Fitting a minibinder to a GGDEF domain

The site on this GGDEF domain-containing protein from Escherichia coli posed a problem of mixed chemistry. Hydrophobic side chains on its strands lay close to asparagines and positively charged residues, so a binder had to cover oily surface while leaving nearby polar groups with either water or a hydrogen-bond partner. All structures and outcomes here were computed, and none was tested by experiment.

Target sequence: MSENNGFCVFDIDGFKKINDSLGHLFGDEVLVRVVCLIKSSLPEESGNIYRLGGDEFAIIYRKSKACDLIEILNKVVSFNVGGLECSCSIGVSNSKECNYDNVKMKLLADERLYKSKEKGKKQITIS

Starting binder, 66 residues: MKKIITLEELLEYVKGDYDLSMQLITLFSNPKYYYEKAEEIQKKLKEKYGIELEVTKNNVEAYIIQ

Predicted complex (target, then binder):
């Protein structure tokens, strides 16, 4: 039986506005907080977070209790940095729903990220 | 002499390595942003599979030197 792995992509809502309003040093603090929130909850043997550039991130997640991944992702759906409320829009896919086609996993996660943004941001789309 | 290999062919070489497969798919989709992180991927492909990976801001190309 193949493992049911997880993949997600996400970005910080309104990150350009954060940089424009509060400066790049504060924007960097927001980026660091996202990484810290994920890494503090993501077991090293289960996956890794990757910065794709700008304010976009991916998580490659193995050995899926999908509830564990969603619980981790909820930490960045809404979070606070120095008194500012921040949020992410998130798209998630898994191996089983994609018939273990990793290209499909990437495309589906991207599509779901777009859906999260269309639905008003600050949320996870997993289905 | 270079033999260019496509992403599809590359994914067959690394089939069974989920992490590397997703990293390659992501890199080929986002070369502008991901190219600075490509060094570990390049090393693994060369050492384990003999595949060279050339990464720029606008393009990713995989090949075998024959």

Each variant was made from the best design so far, the incumbent. Edits always refer to the binder, which met the target mainly through its second helix and the following loop.

The first variant combined Y18F and Q23E in that helix. Y18 had rested against target N5, I60, R62, N102 and M105 and hydrogen-bonded to the G6 backbone, while Q23 had bonded to target Y50. Computed binding fell sharply. No reliable complex emerged, so contacts could not show which edit was responsible.

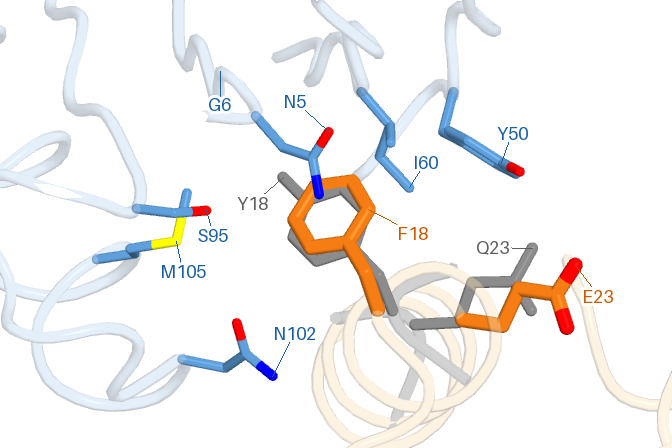
Y18F and Q23E near target G6, Y50 and I60, with old side chains gray, new ones orange and target residues blue. These views use one predicted model apiece and draw its polar contacts as dashes; some don't hold up in repeat predictions, and the text doesn't count them.

Next, Q23E was paired with T26L. Q23 had its bond to target Y50, and T26, a helical turn along, had only grazed target F7, L52 and K106. The pair was expected to help, and this became the incumbent. E23 kept the bond and leaned on the ring, while L26 settled among target F7, Y50, L52, A58, I60 and K106. Leucine probably filled a hydrophobic hollow that threonine could hardly reach, though its effect was not isolated.

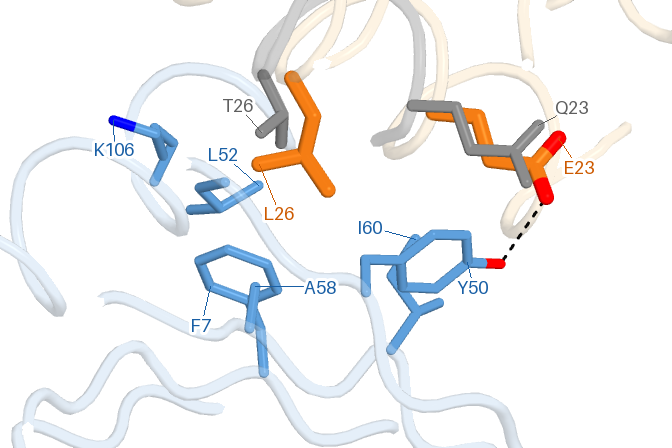
T26L and Q23E beside target F7, Y50, L52 and I60.

Y18L and M22V shortened two helix residues. Y18 had lain between target N5, R62 and M105, and M22 against target F7, I60 and N102. By the model, this variant was far less likely to bind. It had no dependable placement, perhaps because too much packing surface was removed at once.

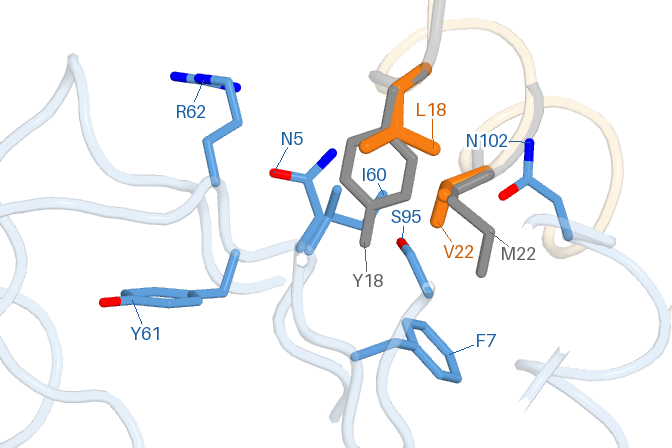
Y18L and M22V overlaid on the earlier pose, near target F7, I60 and N102.

Y18F then came with L26K, changing the tyrosine bonded to target G6 and the leucine beside target F7 and I60. Computed binding dropped steeply, and the model could not place the binder with confidence. Burying lysine's charge among hydrocarbons was a plausible cost.

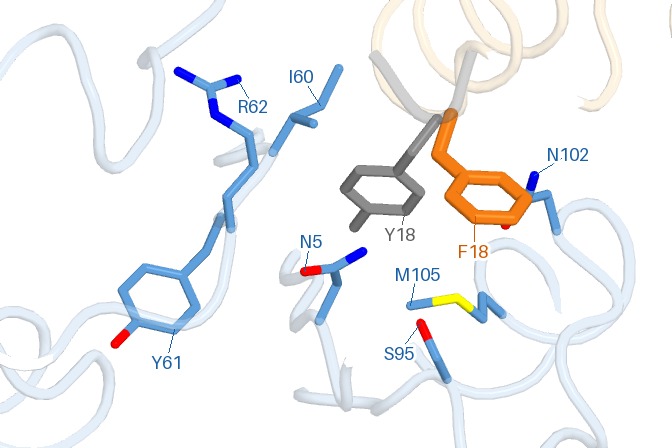
Y18F overlaid on the earlier pose, with target N5, I60 and M105.

Another variant made four edits: I5K, Y18E, L26F and Y33K. Loop residue I5 had no lasting contact, Y18 and L26 both touched target I60, and loop residue Y33 lay on target L52 and G53. The set was expected to hurt badly. Without a trustworthy complex, the four effects could not be separated.

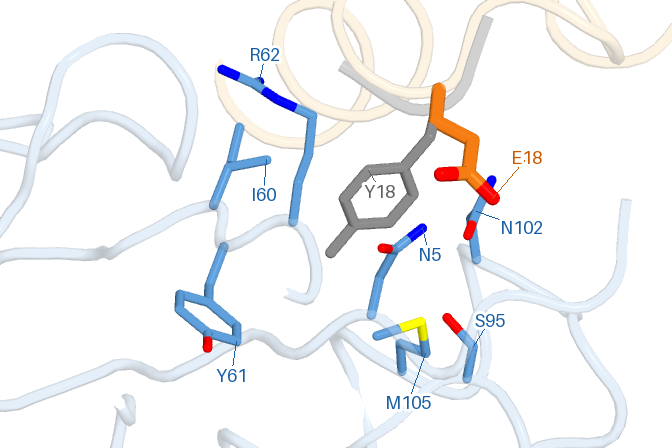
Y18E overlaid on the earlier pose, among target I60, R62 and M105.

L11F and L26V altered a first-helix leucine that brushed target V103 and the leucine in the hollow. Binding became much less likely, by the model. F11 made no steady contact, and V26 reached only target F7. Valine seemed too short to span the hollow.

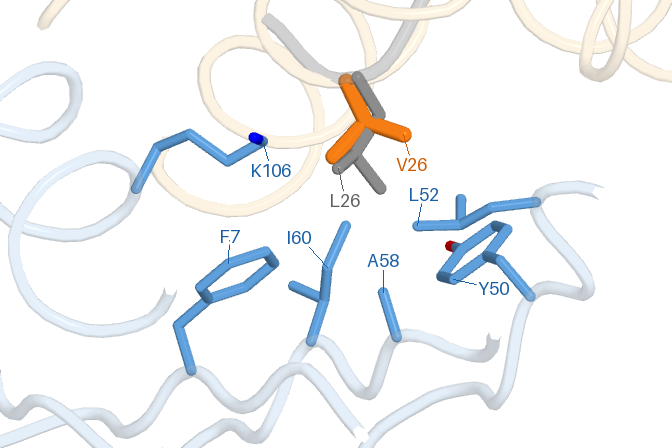
L26V with target F7, Y50, L52, A58 and I60.

In the loop, N30Y and Y33H replaced residues that both touched target L52, with Y33 also on G53. Computed binding was about unchanged, and the incumbent stayed. Y30 added packing and a hydrogen bond to target K106, while H33 kept the old partners. The extra bond may have gained little over bonding to water.

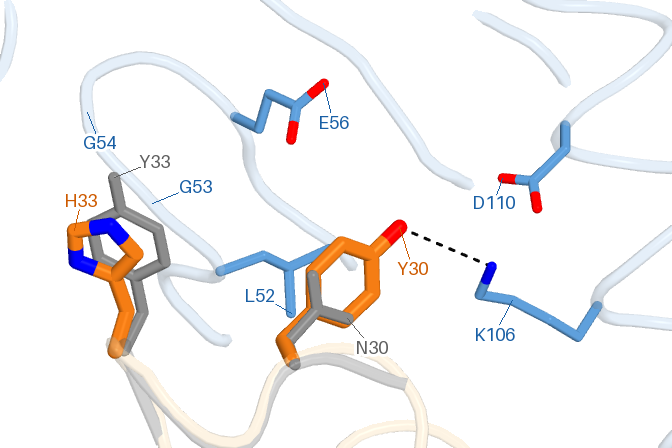
N30Y and Y33H near target L52, G53 and K106.

Y18F, D19E, L24V and Y33M arrived together. Y18 had bonded to the target's G6 backbone, D19 had formed a salt bridge with target R62, L24 had no steady partner, and Y33 had covered target L52 and G53. Computed binding went up, and all four edits were carried forward.

F18 lost the backbone bond but still packed against target N5, I60, N102 and M105. E19 kept the salt bridge and added a hydrogen bond to target N48. M33 made only light contact, while its neighbor Y34 gained bonds to target R51, including one between backbones. Glutamate's longer reach or a resettled loop may have helped, but no edit could be credited alone. Evidently the hydroxyl at position 18 was dispensable in this setting.

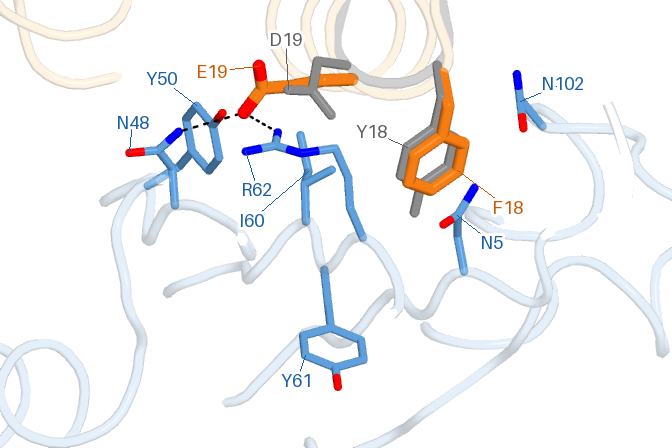
Y18F and D19E beside target N48, I60 and R62.

M22I and K32I changed the methionine lying on target F7, I60, N102 and M105 and a loop lysine that skimmed target L52. The model made this variant far less likely to bind. I22 missed target M105, I32 had no steady contact, and the loop's backbone bond to target R51 disappeared. Like valine earlier, isoleucine branches close to the backbone, which may have fitted poorly here.

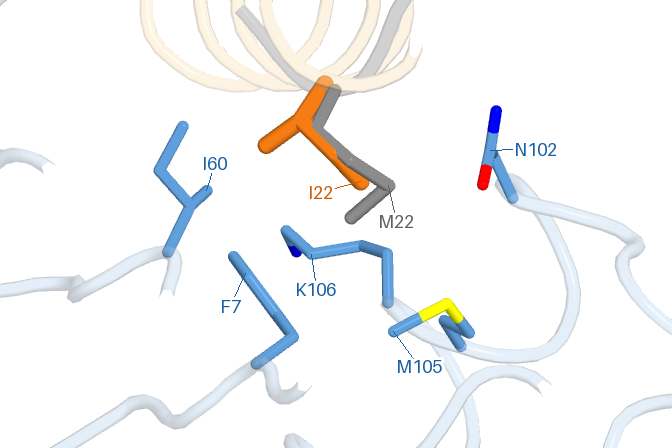
M22I among target F7, I60, N102 and M105.

F18Y and S21G came next. F18 had touched target N5, I60, N102 and M105, and S21 had just reached N102. A large fall in computed binding followed. Neither new residue held a steady contact, and the backbone bond to target R51 was lost. Since tyrosine had fitted earlier designs, glycine's tendency to loosen helices was a reasonable suspect.

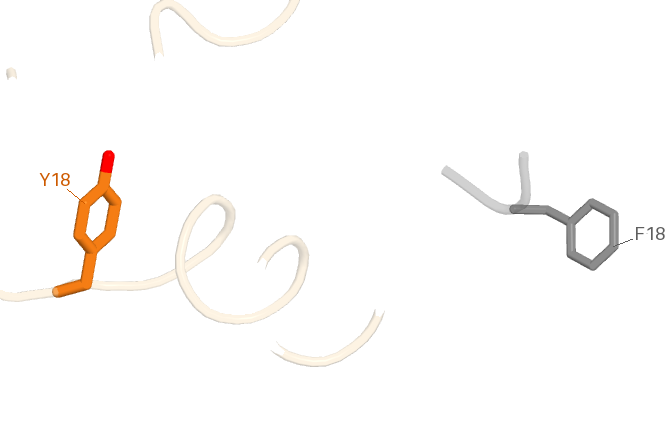
F18Y with the old binder overlaid on the new pose and no target residue near enough to draw.

E23Y and K32W put aromatic rings in place of the glutamate bonded to target Y50 and the lysine at the edge of target L52. The pair was expected to make little difference and was not kept. Y23 packed against target Y50 without the hydrogen bond, and W32 bonded to the target's L52 backbone, while binder Y34 lost some contacts. Gains and losses may have cancelled.

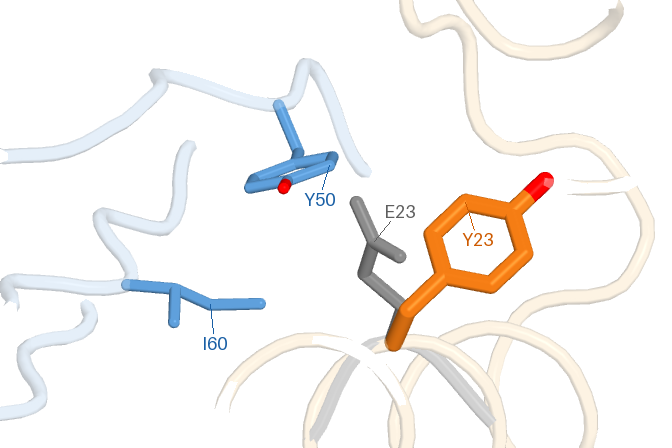
E23Y beside target Y50 and I60.

I25L and L26F edited adjacent helix positions. I25 had lain against target N102, V103 and K106, and L26 had filled the hollow. Computed binding went far down. L25 lost target N102, F26 kept most partners but lost target K106, and the backbone bond to target R51 vanished. The bulkier ring may have shifted the binder, although the neighboring edit could also have contributed.

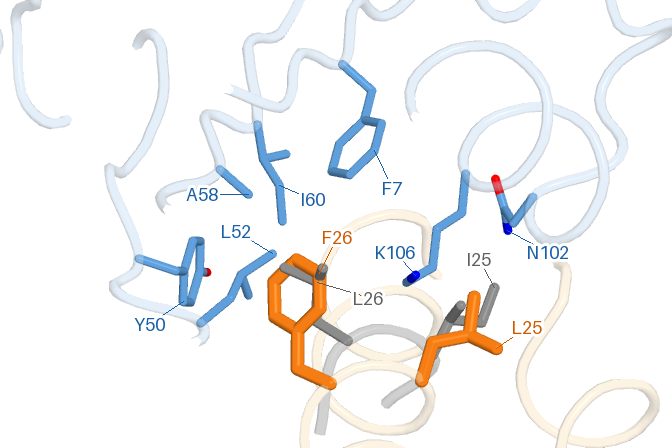
L26F and I25L with target F7, L52, N102 and K106.

I25V was then combined with Y34D. Besides I25's contacts with target N102, V103 and K106, this involved Y34's bonds to target R51 and its packing on R51 and G53. The variant was more likely to bind, by the model, and became the incumbent. V25 retained the same partners, and D34 kept only the backbone bond. Binder S21 now bonded to target N102, and M33 settled onto target Y50 and L52. The smaller side chains perhaps let their neighbors sit closer.

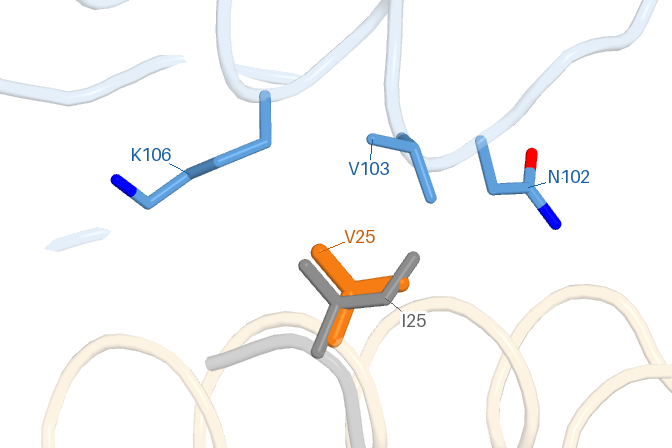
I25V against target N102, V103 and K106.

L11W and F18L replaced the leucine that grazed target V103 and the ring now among target N5, I60, R62, N102 and M105. These edits were expected to hurt greatly. W11 found no steady partner, and L18 touched only target N5. Leucine apparently could not cover the ring's surface, though tryptophan might also have disturbed the binder.

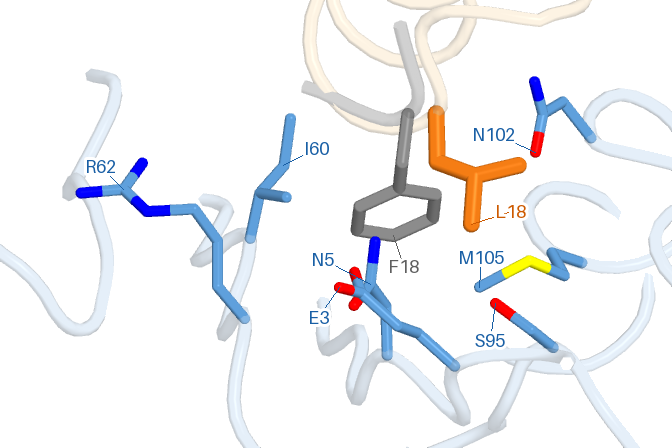
F18L near target N5, I60, R62 and M105.

L26E and S29T changed the leucine in the hollow and a helix serine that lightly met target K106. Computed binding plunged, leaving no credible complex. As with lysine, the likely cost was stripping water from a charge in hydrophobic surroundings.

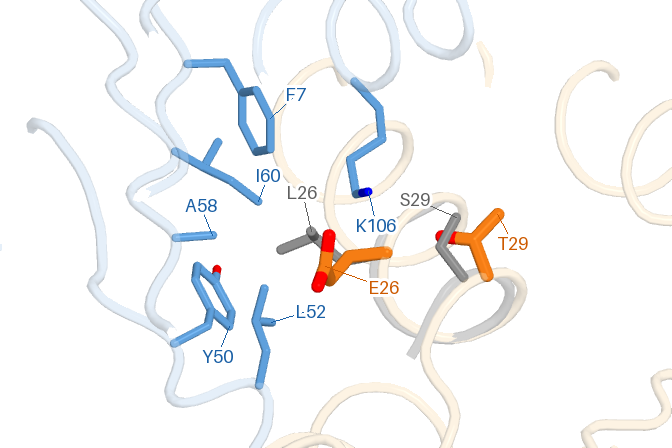
L26E and S29T overlaid on the earlier pose, with target F7, L52 and K106.

F18N and N30K replaced the ring beside target I60 and M105 and the loop asparagine on target L52. By the model, binding was less likely. N18 only brushed target N5 and N102, while K30 stayed on L52 and gained a salt bridge to target E56. That bridge may have partly offset the lost packing.

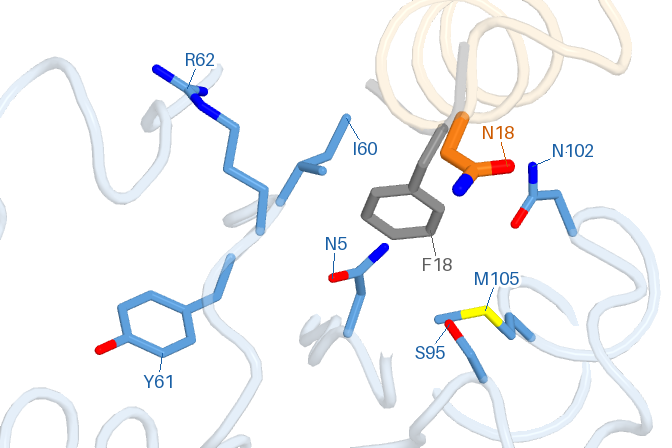
F18N among target N5, I60, N102 and M105.

M22Q and E23S edited the methionine on target F7, I60, N102 and M105 and the glutamate bonded to target Y50. Computed binding held roughly level, so the incumbent remained. Q22 lost target M105 but kept the other partners and hydrogen-bonded to N102, including its backbone. S23 still touched target Y50, and binder E19 took over the hydrogen bond. Glutamine's methionine-like length and flexibility probably let it fit.

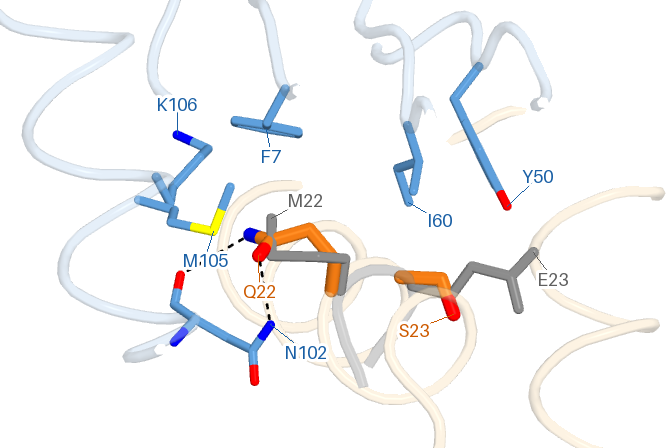
M22Q and E23S beside target F7, Y50 and N102.

The best design overall was therefore the one produced by I25V and Y34D. It carried Y18F, D19E, Q23E, L24V, I25V, T26L, Y33M and Y34D, had a confidently predicted interface, and was far more likely to bind than the start, by the model.

Final sequence: MKKIITLEELLEYVKGDFELSMEVVLLFSNPKMDYEKAEEIQKKLKEKYGIELEVTKNNVEAYIIQ

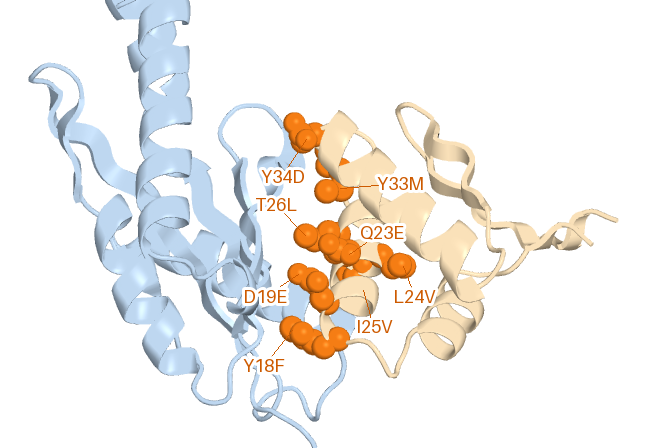
The final complex, with the target pale blue, the binder pale orange and side chains that differ from the start as orange spheres.

For this target, the predictions favored a helix packing through binder positions 18, 22, 25 and 26. They favored an aromatic ring at 18, a flexible chain such as methionine or glutamine at 22, valine or isoleucine at 25, and leucine at 26. Around that core, the preferred design offered hydrogen bonds from E19, S21 and E23 to target N48, N102 and Y50, respectively, while its loop covered target L52 and bonded to the R51 backbone through position 34. Positions 23, 30 and 33 accepted varied side chains.

The predictions disfavored variants with no ring at 18, glycine at 21, branching near the backbone at 22, or a charged, shorter or bulkier replacement for leucine at 26. Because these edits always came with others, each preference remained an inference from combined changes.